Side-chain requirements of an antibody Fv against the lipoprotein Blc

A binder to this site on Blc, a bacterial outer membrane lipoprotein, must match a chemically mixed surface, where strands and loops set charged and hydroxyl-bearing side chains beside hydrophobic ones. Burying a polar group costs its hydrogen bonds to water, and the interface has to repay that cost.

The target sequence is: MRMFSLLPLIAVGLFGSGCSSSDTRPLPRAPSVDVPRFMGDWYVIAHIPSWPERDAYDAVESYALKPDGRIQTTFTYRKGSFDAPQKSMHPIGRVEKEGNGAIWGMQFIWPIQAEYVIAWRDDDYRQTIVARSKRDYVWYMARTPQVSDGDYQKAVQRIAEMGYDIRRLRRVPQSVR

The starting Fv is: VH: QVQLQESGPGLVKPSETLSLTCTVSGFSVGDGEWHWVRQAPGKGLEWLGVIYGSGDTNYNTPFTSRLTISVDTSKNQFSLKLSSVTAADTAVYYCARSYPNGFDHWGQGTLVTVSS VL: EIVLTQSPDFQSVTPKEKVTITCRASQSVSIALHWYQQKPDQSPKLLIKHVSNLMSGIPSRFSGSGSGTDFTLTINSLEAEDAATYYCQQSLPFPWTFGQGTKLEIK

Predicted starting complex, target first:
């Protein structure tokens, strides 16, 4: 069971500003994810970040399979600049029974499981969008530290179509070129 | 600059416990992924296991019952204990850091001989 | 467990020649394949990460290619200092594994 409840904050105004509600539509998800193909390194190209990831530079998400089928995750980043010390987190992922490999629970702090949904990936497993049903956080990731401008704009459009406020989307600086 | 240095006894008797320490400088051990890799004389590289800042570990299958990797953040070190050793455990032992998924820093290696 | 098989085990080569070393995985490792150089009495050195990403300070004569199960390390114009043993390594599932190594010598 995944309950990472970030309650929506609904603005008090009777007829609401543009930030008065969360999207309740079902989150799109990849029809299937071949979990072994999804493993390895993913450069974070852009995100609407969680608290630890705000102000991240050189952010990389890495996945490796454990013998019991869970996922050893490594998230590395530098906070605030390319010259900052590297930091890392090592959450443990669990692929949920439903979702054909696209729905994961991520445990940063026991016993809490954060929902992670692979909302989109290309056919070649070179680019992906990881999202959350609440539309609080999103990660656009690629196997390369840079993507073409065309690919970036397509990813932004996909994130917008999922119901995210793309004004909150931050491009992650990557020093590898 | 990240540097790793192995230390420990070079001779261990059969059936006893091999114990090594890796001292890390230029980087916090709490923020890395720390590995042990060994190489028997004239042979290839063998991955033994990893420890993370979370304290989580992954061990190579043949070693799951004999291997313990631990971290000491106060000394900025991580260590290996391999119990019930035999002559087959004679090797050069390396500590290494991954970043991520590739070993970008290695210690110089230390030969451990298992002999009566 | 994923077995990585390198070819050849040994090759004697002339300086300036192109050298190709292959690594075959028993199952797909996607792009999670890395190459190391080890000179006698030295620690391994990471050359290439994720198939083709050359590490900082590694000469451009080194390159890597492949995906899935079949990978290649290429040295386009061999230098005498390249005499060493080369290993591939996969990091997709645990346990992580190395190839058996390829030793290059200078004729």

All structures are computed, and the effect of each change is inferred from prediction rather than measured. Numbering is sequential along each chain. Binder residues are labelled heavy or light, and all others belong to Blc. Each design alters the working design, the best so far, and is compared with it.

Design 1. Heavy Tyr52Thr replaces a CDR-H2 ring that lies against Gln72 and His90. The predicted effect on binding is a large decrease. The complex cannot be modelled reliably, but threonine is probably too short to cover these two side chains.

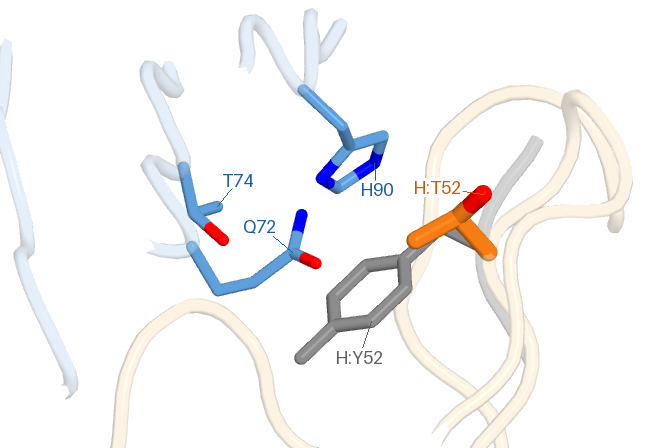
Heavy Tyr52Thr is laid onto the earlier pose near Gln72, Thr74 and His90, with the old side chain gray, the new one orange and target residues blue. These views use one predicted model apiece and draw its polar contacts as dashes; only those that persist from model to model count as bonds in the text.

Design 2. Heavy Tyr99Phe removes the hydroxyl from a CDR-H3 residue that contacts Thr76 and Gln86. Binding is estimated to diminish. No dependable structure results, though a wholly nonpolar ring may suit these polar neighbours poorly.

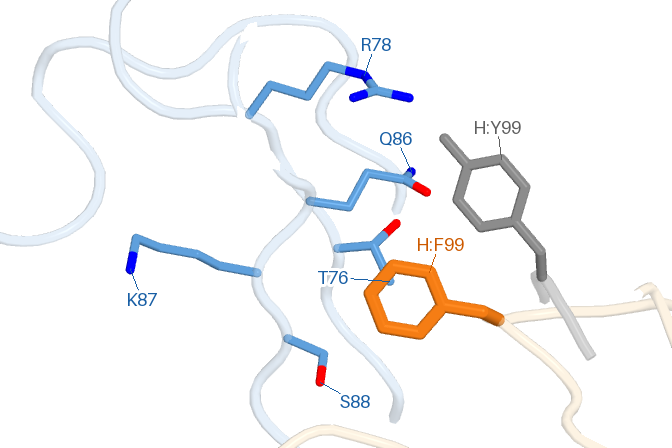
Heavy Tyr99Phe is shown with Thr76, Arg78 and Gln86.

Design 3. Heavy Glu33Asn shortens and neutralises a CDR-H1 side chain that hydrogen-bonds to Thr74 and rests against it and His90. The change is predicted to be neutral for binding and is not kept. Asparagine retains the hydrogen bond but loses the packing, perhaps offset by a new contact between heavy Asp31 and Lys87.

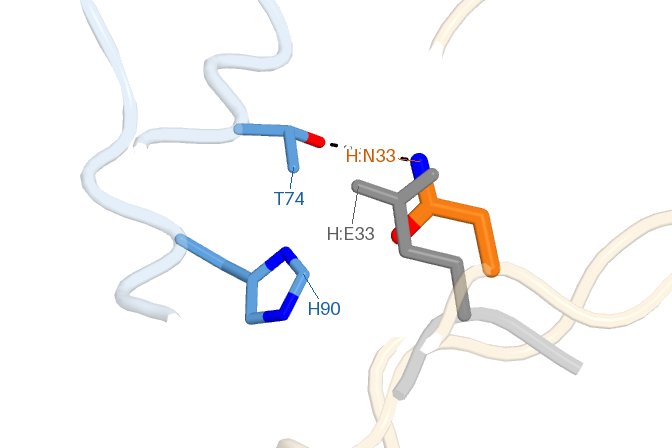
Heavy Glu33Asn is shown with Thr74 and His90.

Design 4. Heavy Asp31Asn removes the charge from a CDR-H1 residue whose backbone hydrogen-bonds to Ser88. This is predicted to render the binder less potent. Its placement becomes uncertain, and the backbone contact, which asparagine could also make, does not explain the loss.

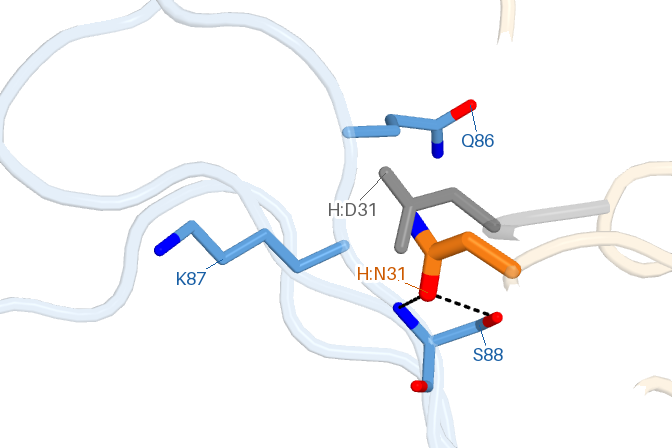
Heavy Asp31Asn is shown with Gln86, Lys87 and Ser88.

Design 5. Heavy Pro100Ser replaces a CDR-H3 proline that sits against Ser62. For this binder, the change is expected to hinder binding. The new contacts cannot be assigned, but serine plausibly gives up both a compact nonpolar surface and proline's restraint on the loop.

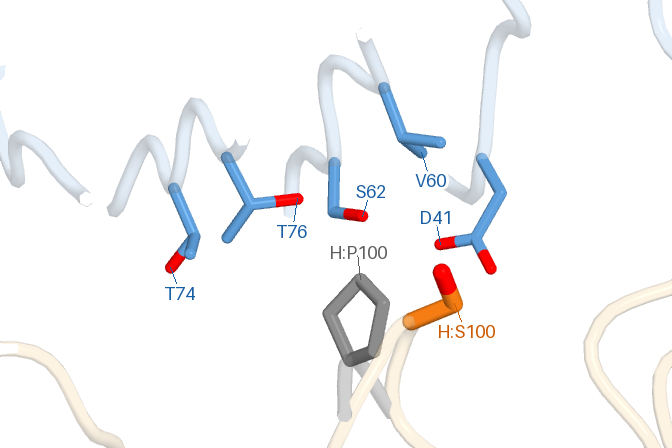
Heavy Pro100Ser is shown with Val60, Ser62 and Thr74.

Design 6. Heavy Asp56Tyr puts an aromatic ring in place of the CDR-H2 carboxylate that forms a salt bridge with Lys66. The complex is predicted to form much less readily. Lost charge pairing and added bulk are both possible causes, and there is no trustworthy structure to separate them.

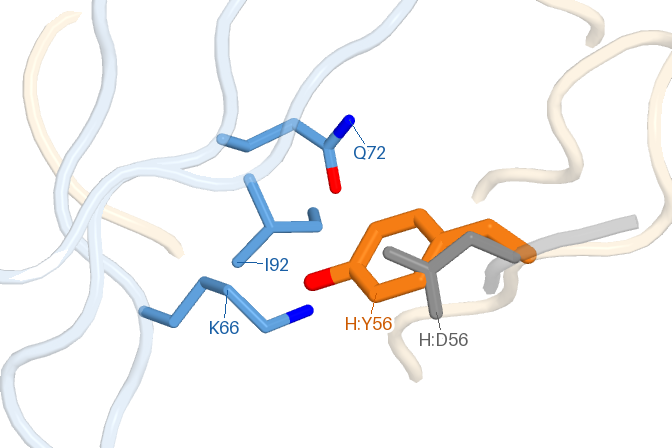
Heavy Asp56Tyr is laid onto the earlier pose near Lys66, Gln72 and Ile92.

Design 7. Heavy Tyr99Thr exchanges the ring touching Thr76 and Gln86 for a small hydroxyl-bearing side chain. Computed binding shows essentially no change, and the starting Fv remains the working design. Threonine only grazes Gln86. Since it is tolerated where phenylalanine is not, polarity may matter more here than aromatic surface.

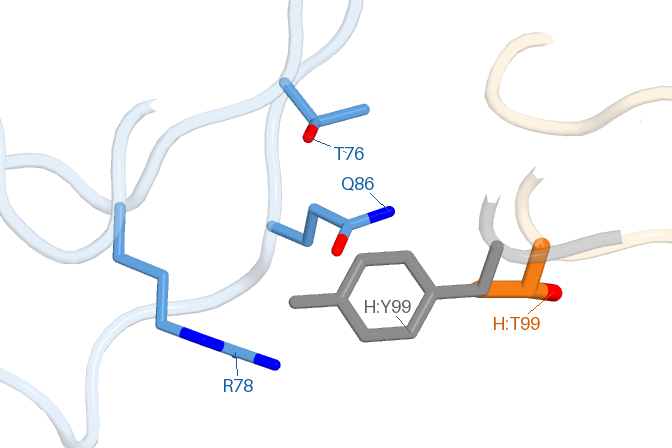
Heavy Tyr99Thr is shown with Thr76, Arg78 and Gln86.

Design 8. Light Phe94Ile alters a CDR-L3 residue that covers Ala64, Lys66 and Gln72 and shares a backbone hydrogen bond with Leu65. The estimate is that binding weakens. The bound geometry is unresolved, but branched isoleucine probably cannot reproduce the broad, flat contact of the ring.

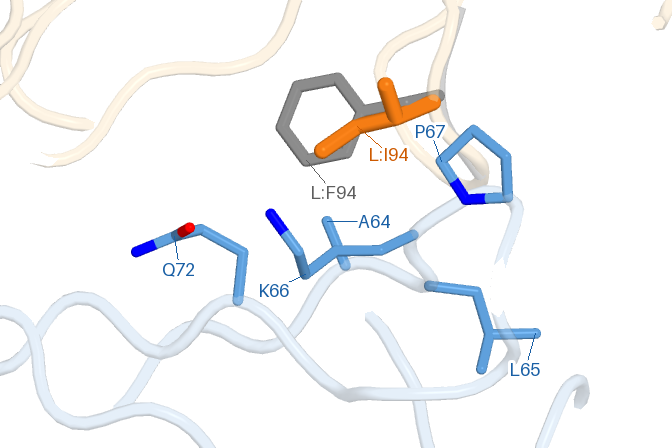
Light Phe94Ile is shown with Ala64, Leu65, Lys66 and Gln72.

Design 9. Heavy Asn101Gln adds one methylene to a CDR-H3 side chain that hydrogen-bonds to Asp41. The change is predicted to be highly beneficial for binding, and this becomes the working design. Glutamine lies against Gly40 and hydrogen-bonds to Ser62 and the backbone of Tyr63. Elsewhere, light Lys49 gains a salt bridge with Asp41, heavy Pro100 meets Val60, and heavy Asp31 gains a hydrogen bond to the Ser88 backbone. The extra reach apparently lets the amide engage the strand while Asp41 takes a charged partner.

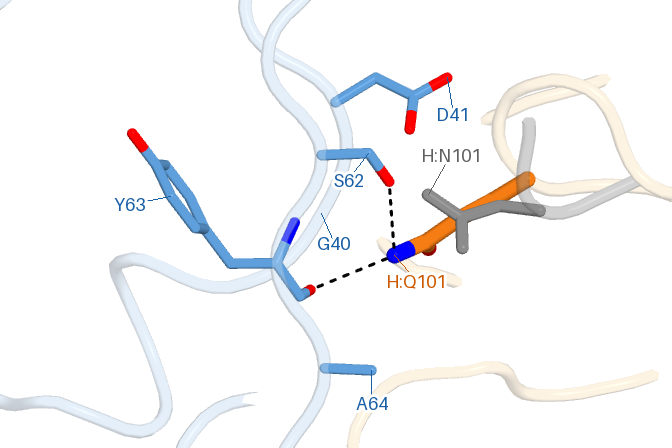
Heavy Asn101Gln is shown with Gly40, Asp41, Ser62 and Tyr63.

Design 10. Light Asn53Asp places a negative charge on a CDR-L2 residue at the edge of contact with Arg143. In the prediction, this renders the binder far less potent. No reliable pose emerges, and the contacts do not explain the loss, since a nearby arginine might be expected to favour an acid.

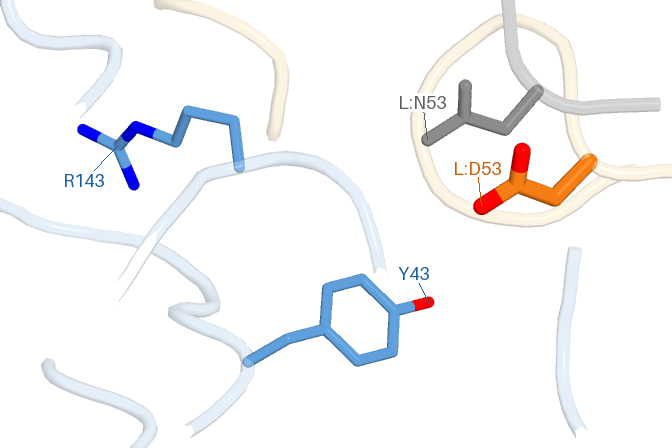
Light Asn53Asp is shown with Tyr43 and Arg143.

Design 11. Light Ser91Ile enlarges a CDR-L3 residue that only brushes Ala64. For this binder, the change is predicted to hinder binding severely. The Fv cannot be placed with confidence; a bulky, branched side chain may crowd the binder's own loops and disturb their contacts.

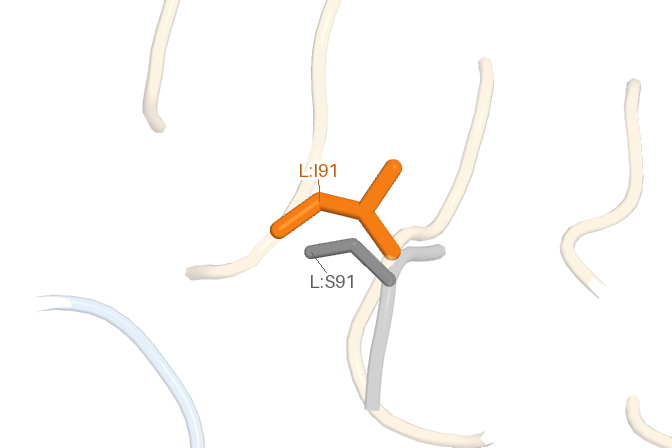
Light Ser91Ile is shown with no target residue close enough to draw.

Design 12. Heavy Gly53His adds a side chain to a CDR-H2 position in marginal contact with His90. Upon this change, the complex is expected to form less readily. Histidine merely skims Ser88 and His90, and although heavy Arg97 gains a hydrogen bond to Gln86, heavy Asp31 loses its bond to the Ser88 backbone. The ring seems to disturb its surroundings while adding little of its own.

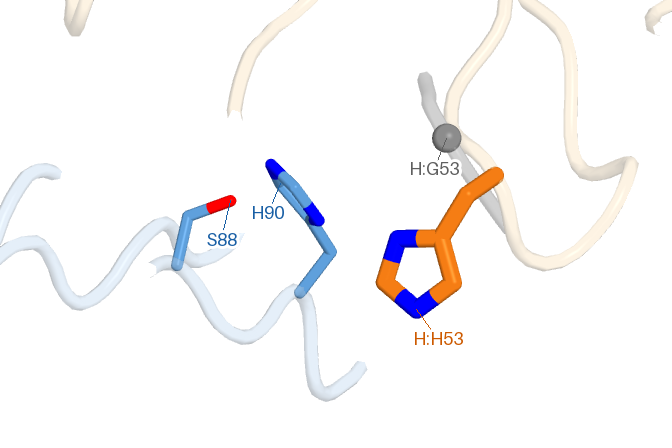
Heavy Gly53His is shown with Ser88 and His90.

Design 13. Light Ala32Asn introduces an amide at a CDR-L1 position that has no consistent contact with Blc. The computed effect on binding is a large increase, and the change is carried forward. Asparagine makes only faint contact with Pro36, Met39 and Gly40. It may fill a gap beside this loop and offer its backbone a polar partner, although such slight contacts do not fully explain the gain.

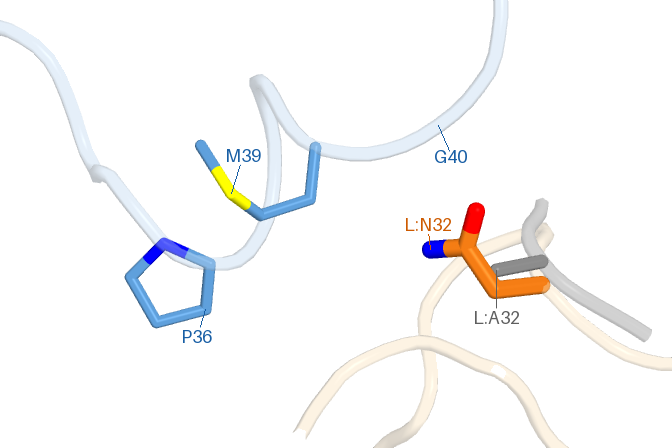
Light Ala32Asn is shown with Pro36, Met39 and Gly40.

Design 14. Light Pro93Met substitutes a long, flexible side chain for a CDR-L3 proline that scarcely reaches Leu65. The change is estimated to boost binding and joins the working design. Methionine settles against Leu65, while light His50 gains contact with Gly40 and recovers the hydrogen bond to Asp41 seen at the start. Fuller hydrophobic contact with the leucine is a likely reason.

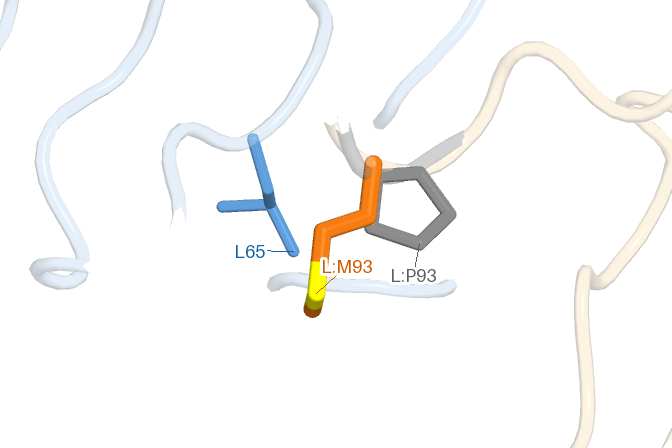
Light Pro93Met is shown with Leu65.

Design 15. Light Ser56Asn exchanges one polar residue for another at a CDR-L2 position without a stable partner on Blc. Relative to the working design, it is predicted to be neutral and is set aside. Asparagine likewise finds no lasting contact, presumably remaining in solvent.

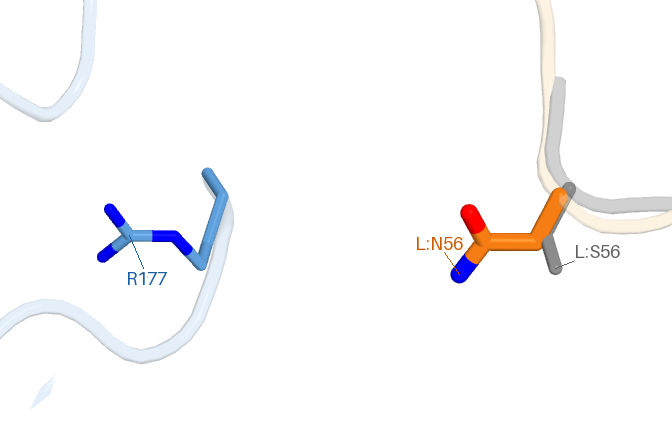
Light Ser56Asn is shown with Arg177.

Design 16. Heavy Tyr52Phe removes the hydroxyl from the ring lying against Gln72 and His90. The modelled binder is neither more nor less potent, so tyrosine stays. Phenylalanine keeps both contacts. Together with the large loss for threonine, this suggests that the ring matters and its hydroxyl is dispensable.

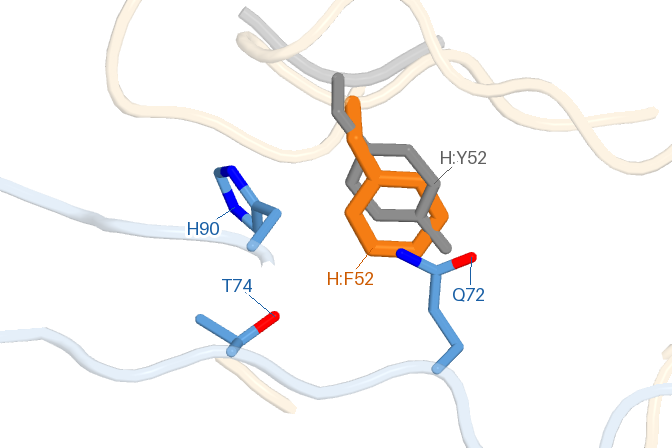
Heavy Tyr52Phe is shown with Gln72, Thr74 and His90.

Design 17. Heavy Asp31Ser shortens a residue that now contacts Gln86 and Lys87 as well as hydrogen-bonding with Ser88. The complex is predicted to form about as readily, and aspartate is retained. Serine keeps the bond from its own backbone to Ser88 and bonds to the backbone of Gln86. Charge thus appears inessential, at least in this working design, which leaves the earlier loss with asparagine unexplained.

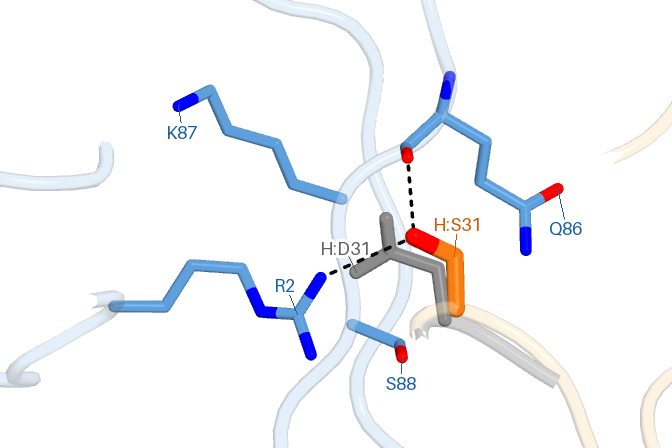
Heavy Asp31Ser is shown with Gln86, Lys87 and Ser88.

The best design overall is design 14, which combines heavy Asn101Gln, light Ala32Asn and light Pro93Met and is predicted to bind far better than the start. Its interface is modelled with confidence, and in it light Asn32 hydrogen-bonds to the backbone of Gly40.

Its sequence is: VH: QVQLQESGPGLVKPSETLSLTCTVSGFSVGDGEWHWVRQAPGKGLEWLGVIYGSGDTNYNTPFTSRLTISVDTSKNQFSLKLSSVTAADTAVYYCARSYPQGFDHWGQGTLVTVSS VL: EIVLTQSPDFQSVTPKEKVTITCRASQSVSINLHWYQQKPDQSPKLLIKHVSNLMSGIPSRFSGSGSGTDFTLTINSLEAEDAATYYCQQSLMFPWTFGQGTKLEIK

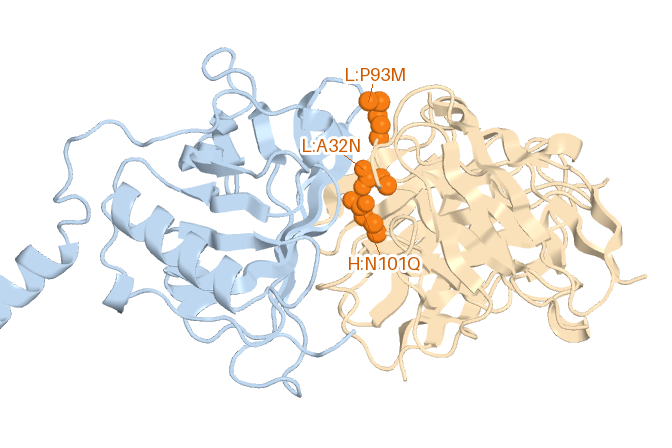
The final complex is shown with Blc pale blue, the binder pale orange and the side chains that differ from the start as orange spheres.

The predictions favour a binder that reaches the backbone of Blc with well-placed amides: glutamine at heavy 101 for Tyr63 and neighbouring Ser62, and asparagine at light 32 for Gly40. They also favour hydrophobic side chains at light 92 to 94, a segment whose backbone pairs with Leu65, and aromatic rings at light 94 and heavy 52, both against Gln72. Light Lys49 and light His50 engage Asp41, heavy Asn58 bonds to Lys66 and Gln72, and heavy 31 and 33 supply hydrogen bonds to Ser88 and Thr74 without an evident need for charge. Proline is preferred to serine at heavy 100, and a hydroxyl-bearing residue to phenylalanine at heavy 99.

The predictions disfavour added bulk at heavy 53 and light 91, aspartate at light 53, and asparagine at heavy 31. They also disfavour tyrosine at heavy 56, although the starting salt bridge from that position is not among the final contacts.